Student: The binder covers a patch of loops and adjoining helices and strands on a flavodoxin-like domain-containing protein from Levilactobacillus.

The target sequence is MFMQPVAVVYFSQTGVTANAATEIQRVLGGPLVELHRQPAYPENYSELVQIADKERAAHLLPTLMPLTTTLSDVTTIFLGFPTWWSQPPLIINQFFATTDLRGKTIVPFTTSVSSLIDESMGTLRSLAKKAGATLTPGLTANSREDTQNFIRQYQ

The starting minibinder, 69 residues long, is QDERRVEALKKRLEKFKKAIKEAIEVKDPDEKARRLEAVFAAIQAFLKARKLTKEEEAAVKEKLPLSVI

A model of the two together, with the target as the first chain:
């Protein structure tokens, strides 16, 4: 019993990151919480890229819908996201900015074809420090094997 | 040599981008997810086998800025 209670919090546009988050939650238990942008990103790829790029370039934090589940009883959050321009999408920045994470441990994981979680760690370190949270080493969720090996230490 | 290799990489990435655009337009959520996971797995396998140079890494980030969605 290394860390309890645990939640998995994630952003996913098309379900790929959601699948990784669901796998982690299936093993570790606890709440599974999706972050939703208001309004939702468009489903069309070119429109999505255009909006996300403008957001990134201007560092405009998107509006995060209120969470449907409280995290107040949770000590450890597995925080999942796809990598966009080698970084977390700005909805992740907004999550840190609008959620009380003081004293919580953040375990980041990303899904990506070409980027590692390492590329996001500088940003995440800064966000966690501001929020009063502790950031652990993260996971690049490239395979079920890598994911299972990583989360074993939390079982 | 390096320039030809990078251009060949960019052409392959454009084909992958087209596959992403097509998969994301699928209306059935389960089929969309399956197709996108298959495309991302193919991209990942392709890039892993290639052992990218720094120039090639930059090309991948330029062509596939949303490498997973």
């Amino acid at each position: 019993m290394f860390m309890q209670p645990v939640a998995v919090v994630y952003f996913s546009q098309t379900g790929v990151t959601a699948n990784a988050a669901t796998e982690i939650q299936r093993v570790l238990g606890g709440p599974l919480v999706e972050l939703h942008r208001q309004p939702a990103y468009p489903e069309n790829y070119s429109e999505l890229v255009q909006i996300a790029d403008k957001e990134r370039a201007a560092h405009l934090l998107p509006t995060l819908m209120p969470l449907t589940t409280t995290l107040s009883d949770v000590t450890t959050i597995f925080l999942g996201f796809p990598t966009w321009w080698s970084q977390p999408p700005l909805i992740i920045n907004q999550f840190f900015a609008t959620t009380d994470l003081r004293g919580k441990t953040i375990v980041p994981f990303t899904t990506s074809v070409s980027s590692l979680i390492d590329e996001s760690m500088g940003t995440l370190r800064s966000l966690a420090k501001k929020a009063g949270a502790t950031l652990t080493p993260g996971l690049t969720a490239n395979s079920r094997e890598d994911t299972q090996n990583f989360i074993r230490q939390y079982q | 040599q390096d320039e030809r290799r990078v251009e060949a990489l960019k052409k392959r990435l454009e084909k992958f981008k087209k596959a992403i655009k097509e998969a994301i337009e699928v209306k059935d959520p389960d089929e969309k997810a399956r197709r996108l996971e298959a495309v991302f797995a193919a991209i990942q396998a392709f890039l892993k086998a290639r052992k990218l140079t720094k120039e090639e890494e930059a090309a991948v980030k330029e062509k596939l800025p949303l490498s997973v969605i």

How do they meet?

Tutor: The binder's first helix lies against target Tyr45, its second crosses target Thr14, Val16 and Val113, and its tail reaches toward target Trp84 and Ser112. Every structure and outcome here is computed, not measured. Each trial alters the parent sequence, meaning the best design so far.

Student: Does p.Leu36Lys, in the second helix, improve recognition of the target?

Tutor: No, predicted recognition worsens sharply. Leu36 rests on target Thr14, whereas the lysine variant has no reliable placement. A charge probably suits this nonpolar contact poorly.

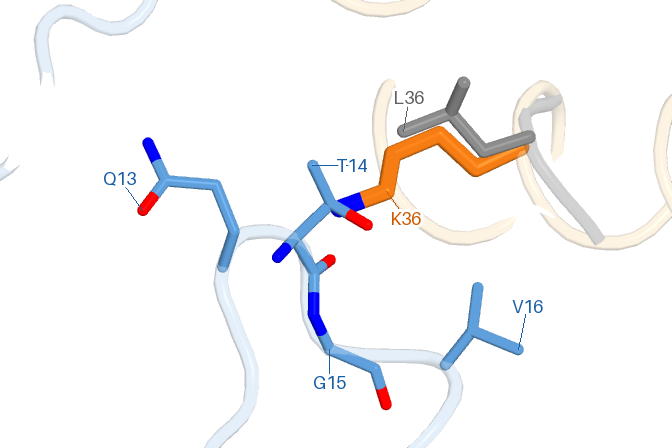
Binder p.Leu36Lys, overlaid on the parent's pose near target Thr14, with the old side chain gray, the new one orange and target residues blue. Throughout, dashed lines are the polar contacts of just the one model drawn; a bond that most other predictions lack is treated as absent in the text.

Student: Can I order p.Ile24Arg, in the first helix, without losing binding?

Tutor: No, predicted binding drops steeply. Ile24 fits against target Thr14, Glu43 and Tyr45. Arginine leaves the docking uncertain, perhaps being too long and polar there.

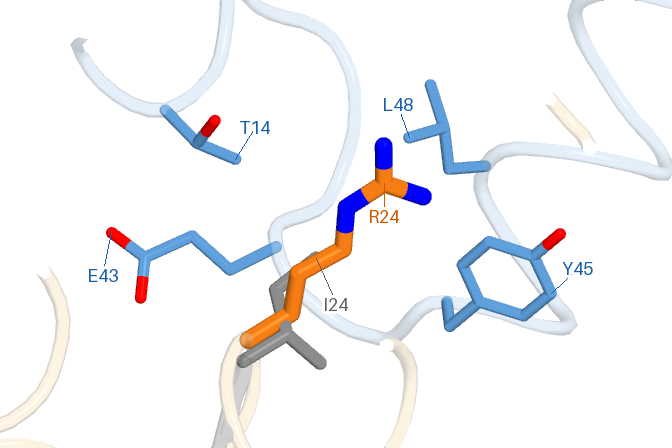
Binder p.Ile24Arg, overlaid on the parent's pose near target Thr14, Glu43 and Tyr45.

Student: Is p.Ile69Tyr, at the tail's tip, an upgrade?

Tutor: No, a large predicted downgrade. Ile69 touches target Gln13, Thr14 and Tyr45, with a backbone hydrogen bond to Gln13. Tyrosine yields no dependable pose, so its ring may not fit.

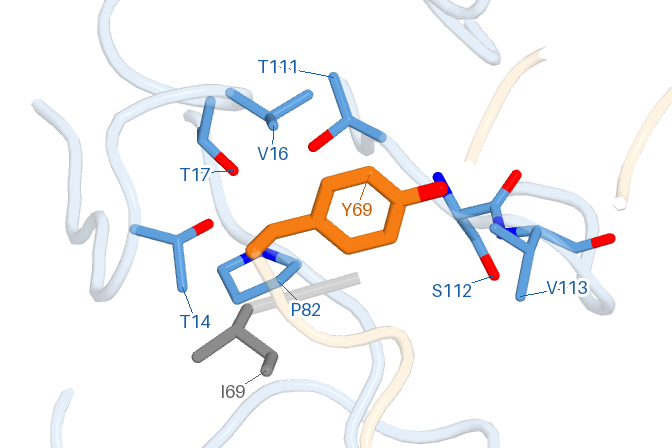
Binder p.Ile69Tyr with target Thr14, Val16 and Pro82.

Student: Does p.Lys17Tyr, in the first helix, improve recognition?

Tutor: No, modelled recognition worsens. Both side chains lean on target Tyr45, but elsewhere binder Glu25, Lys32 and Lys61 lose polar links to target Asn44, Glu43 and Ser86, respectively. The helices may shift slightly.

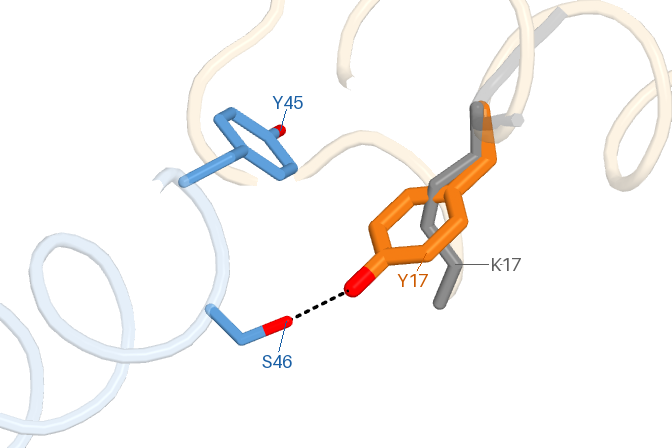
Binder p.Lys17Tyr with target Tyr45 and Ser46.

Student: Can I safely order p.Ser67Thr, in the tail?

Tutor: No, binding is expected to drop. Threonine keeps serine's hydrogen bond to target Ser112 and contact with Val113. Binder Leu66 gains contact with target Tyr45, but the Lys32 and Lys61 links just mentioned disappear. The extra methyl may nudge the tail.

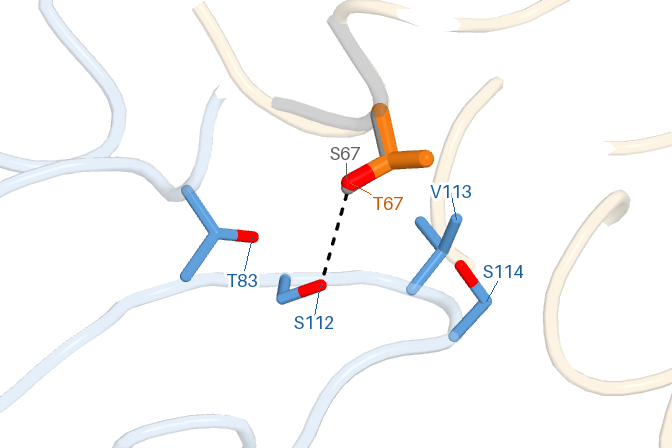
Binder p.Ser67Thr with target Ser112 and Val113.

Student: Is p.Ser67Asp an upgrade?

Tutor: Yes, a predicted upgrade, and it enters the parent sequence. Replacing serine's single hydrogen bond, aspartate bonds to the backbone of target Val113, Ser114 and Ser115 and to both of those serines' hydroxyls. Its backbone also pairs with target Thr83, and binder Ala33 meets target Gly15. A loop rich in hydrogen-bond donors is a natural home for a carboxylate, which likely explains the gain.

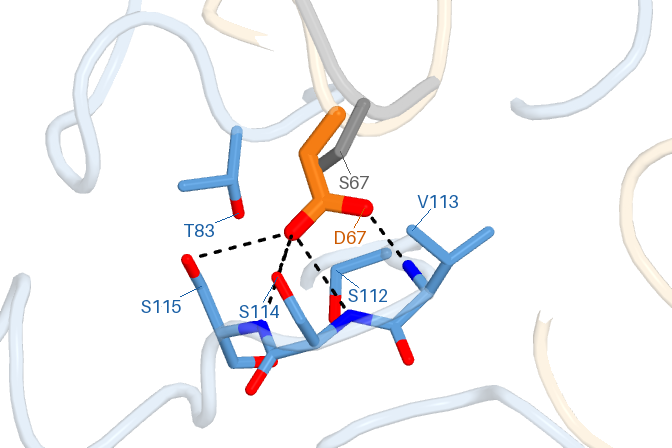
Binder p.Ser67Asp with target Thr83 and Ser112 through Ser115.

Student: Does p.Glu37Asp, in the second helix, improve recognition?

Tutor: No, computed recognition worsens greatly. Glu37 lies on target Val16 and hydrogen-bonds to Asn19. Aspartate holds no lasting contact, and binder Ile24 leaves target Thr14. The charge is unchanged, so reach seems to matter.

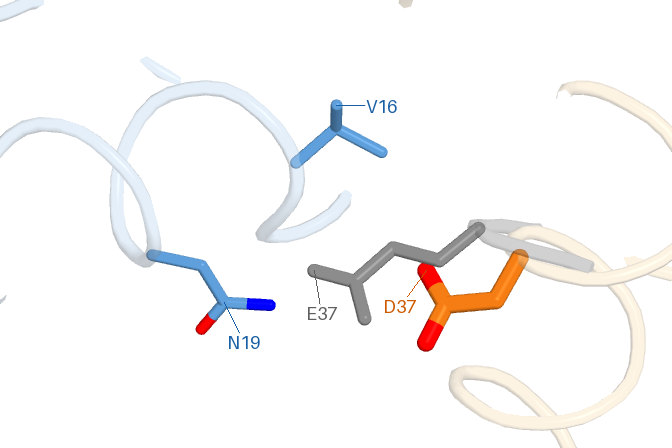
Binder p.Glu37Asp with target Val16 and Asn19.

Student: Can I order p.Phe40Ala, on the same helix, without worry?

Tutor: No, predicted binding drops. Phe40 covers target Val16 and Val113, while alanine only grazes Val113. Binder Val68 also loses its contact with target Pro82 and its bond to Trp84, suggesting that the ring both fills space and braces the tail.

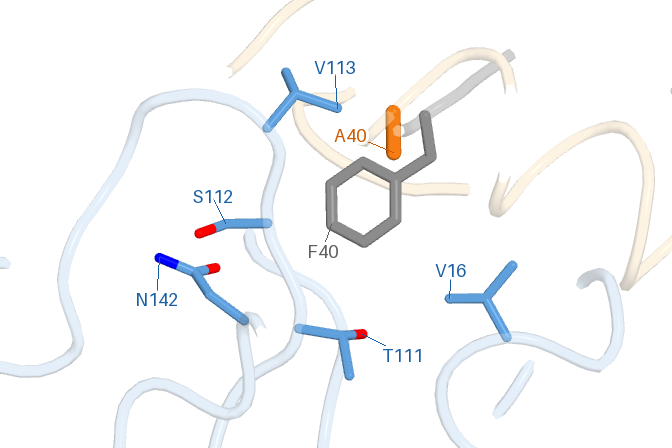
Binder p.Phe40Ala with target Val16 and Val113.

Student: Is p.Ile69His an upgrade?

Tutor: No, a major downgrade in the prediction. Histidine abandons isoleucine's site for target Val16, Pro82, Thr111 and Ser112, where binder Val68 normally sits. It forms several hydrogen bonds, but Val68 moves to target Thr14 and Tyr45, and binder Asp67 loses its bonds to target Ser114. The tail appears to slip out of register.

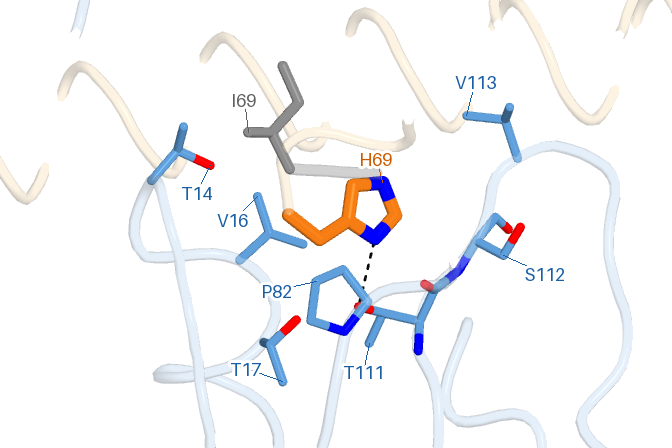
Binder p.Ile69His with target Val16, Pro82, Thr111 and Ser112.

Student: Does p.Val68Thr improve recognition?

Tutor: Yes, predicted recognition improves, and the parent sequence now carries Thr68 alongside Asp67. Valine nestles among target Val16, Pro82, Thr111 and Ser112. Threonine touches only the last two, but hydrogen-bonds to the backbone and side chain of Thr111. A hydroxyl on a similar shape apparently satisfies this partly polar pocket.

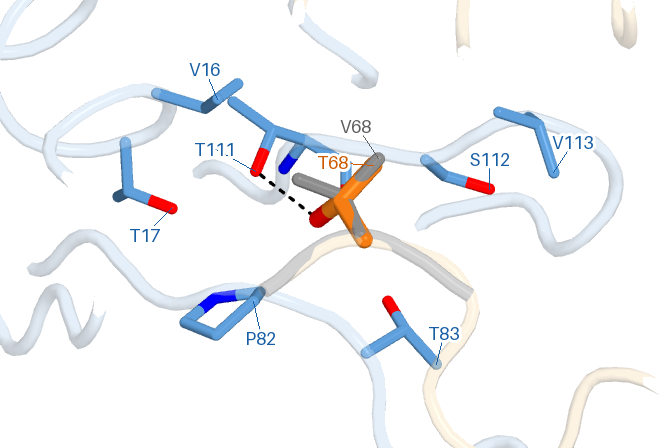
Binder p.Val68Thr with target Val16, Pro82, Thr111 and Ser112.

Student: Can I order p.Lys61Thr, in the third helix, and keep binding?

Tutor: No, expected binding falls sharply. Lys61 forms a salt bridge with target Glu119. Threonine, short and neutral, merely touches target Trp85, which evidently does not compensate.

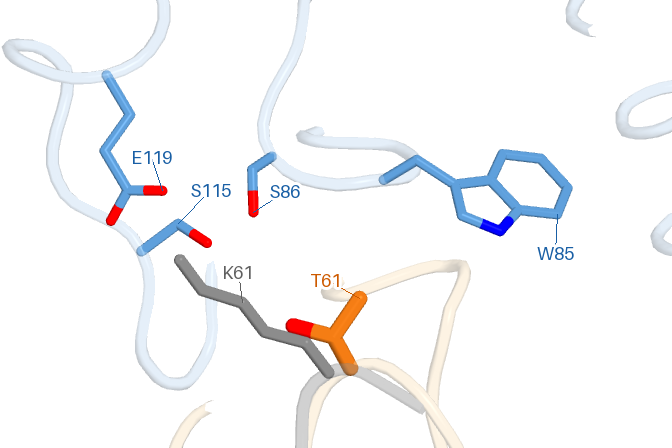
Binder p.Lys61Thr with target Trp85 and Glu119.

Student: Is p.Gln44Arg, in the second helix, an upgrade?

Tutor: Yes, a computed upgrade, so Arg44 joins the parent sequence. Glutamine only rests on target Asn142. Arginine hydrogen-bonds to it and to the backbone of target Ser112, and lies against Val113. Its reach and extra donors seem to outweigh the loss of binder Ile69's backbone bond to target Gln13.

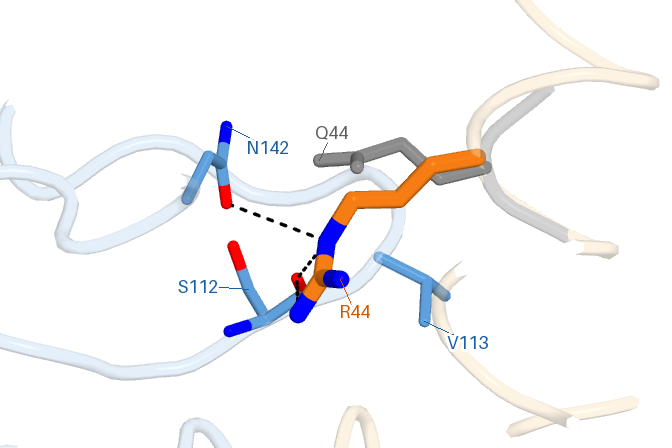
Binder p.Gln44Arg with target Ser112, Val113 and Asn142.

Student: Does p.Lys32Arg, also in that helix, improve recognition?

Tutor: No, predicted recognition worsens. Lys32 by now only brushes target Thr14 and Glu43, and arginine brushes Glu43 alone. Such faint contacts do not explain the decline.

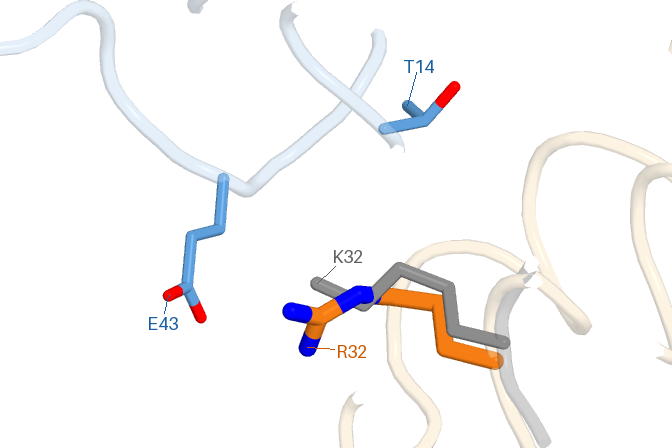
Binder p.Lys32Arg with target Thr14 and Glu43.

Student: Can I order p.Ile24Val without losing binding?

Tutor: Yes, predicted binding holds about steady, though the parent sequence keeps isoleucine. Valine retains target Tyr45 but loses Thr14. Binder Lys32 regains its salt bridge to target Glu43, and binder Ile69 trades packing on target Gln13 for backbone bonds to Gln13 and Thr14. A smaller branched hydrophobe seems tolerable.

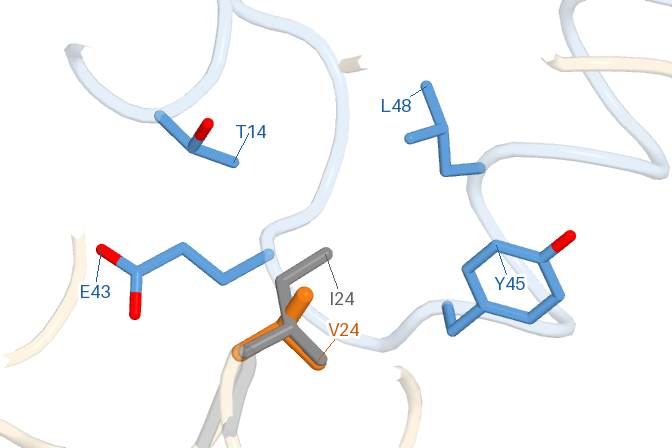
Binder p.Ile24Val with target Thr14, Glu43 and Tyr45.

Student: Is p.Ile24Gln an upgrade?

Tutor: No, a large modelled downgrade. Glutamine also keeps target Tyr45 and loses Thr14, while bonding to the backbone of Glu43 and Tyr45. The changes elsewhere match valine's, except that binder Glu25 lets go of target Asn44. I infer that hydrogen bonds cannot stand in for a compact nonpolar group here.

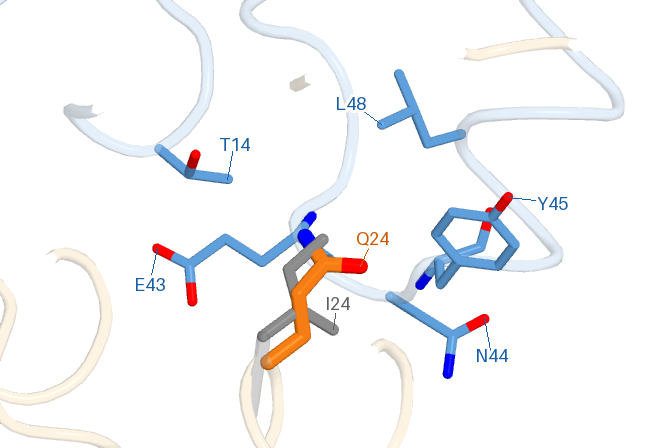
Binder p.Ile24Gln with target Glu43, Asn44 and Tyr45.

Student: Does p.Ile69Val improve recognition?

Tutor: No, predicted recognition is essentially unaffected, and Ile69 stays. Valine gives up packing on target Gln13 and Tyr45, keeps Thr14, and adds backbone pairing with Gln13 and Thr14. Unlike the rings, it presumably fits without disturbing the tail.

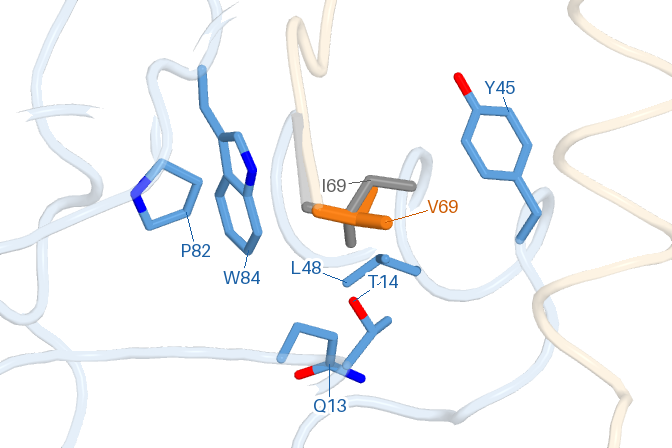
Binder p.Ile69Val with target Gln13, Thr14 and Tyr45.

Student: Can I safely order p.Ile24Arg on the current parent sequence?

Tutor: No, predicted binding again drops steeply. This time arginine keeps isoleucine's contacts with target Thr14 and Tyr45 and bonds to the backbone of Glu43, but binder Lys17 loses target Tyr45. As with glutamine, a longer polar side chain seems ill suited.

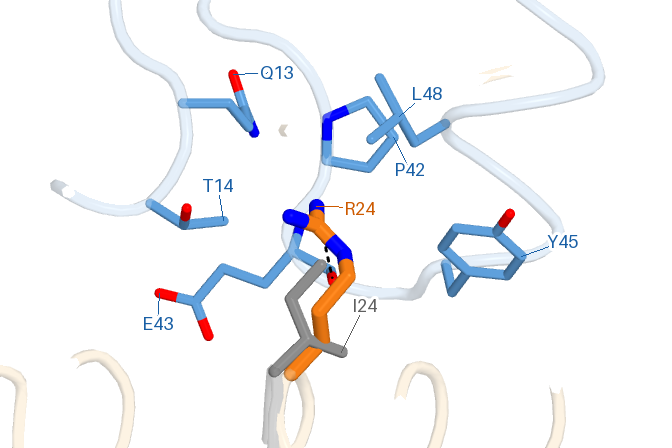
Binder p.Ile24Arg with target Thr14, Glu43 and Tyr45.

Student: Is p.Ile20Phe, in the first helix, an upgrade?

Tutor: No, a large predicted downgrade. Both residues touch target Tyr45, but with phenylalanine, binder Lys17 loses that tyrosine and binder Ile69 loses its backbone bond to target Thr14. The ring probably crowds the site.

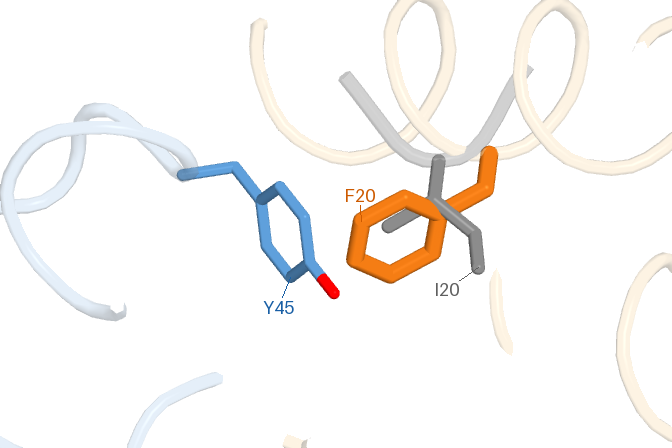
Binder p.Ile20Phe with target Tyr45.

Student: Which design comes out best?

Tutor: The one carrying three replacements, p.Gln44Arg, p.Ser67Asp and p.Val68Thr. It is predicted to be far better than the start, with a confidently modelled interface.

Its sequence is QDERRVEALKKRLEKFKKAIKEAIEVKDPDEKARRLEAVFAAIRAFLKARKLTKEEEAAVKEKLPLDTI

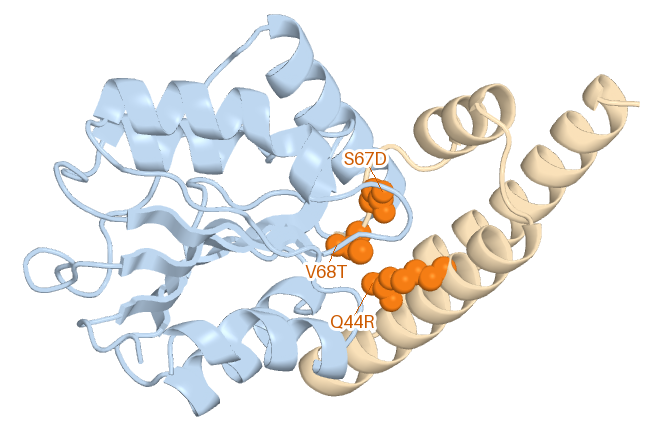
The final complex, with the target pale blue, the binder pale orange and the side chains that differ from the start as orange spheres.

Student: What does this target want from a binder?

Tutor: The predictions favor well-fitted hydrogen-bonding groups along target Thr111 to Ser115: a carboxylate at binder position 67, a small hydroxyl-bearing residue at 68, and arginine at 44, which also reaches target Asn142.

Around target Thr14 and Tyr45, they favor aliphatic side chains: isoleucine at binder 20, leucine at 36, and isoleucine or valine at 24 and 69. Binder Phe40 supplies bulk over target Val16 and Val113, Glu37 the length to reach target Val16, and Lys61 a positive charge for target Glu119. Binder Pro65 and Leu66 sit against target Trp85, but no trial varies them.

The predictions disfavor rings at binder 17, 20 and 69, long polar residues at 24 and 36, and shortening at 37, 40 and 61. Even the conservative changes to arginine at 32 and threonine at 67 fare worse, and new hydrogen bonds appear to help only when the surrounding fit survives.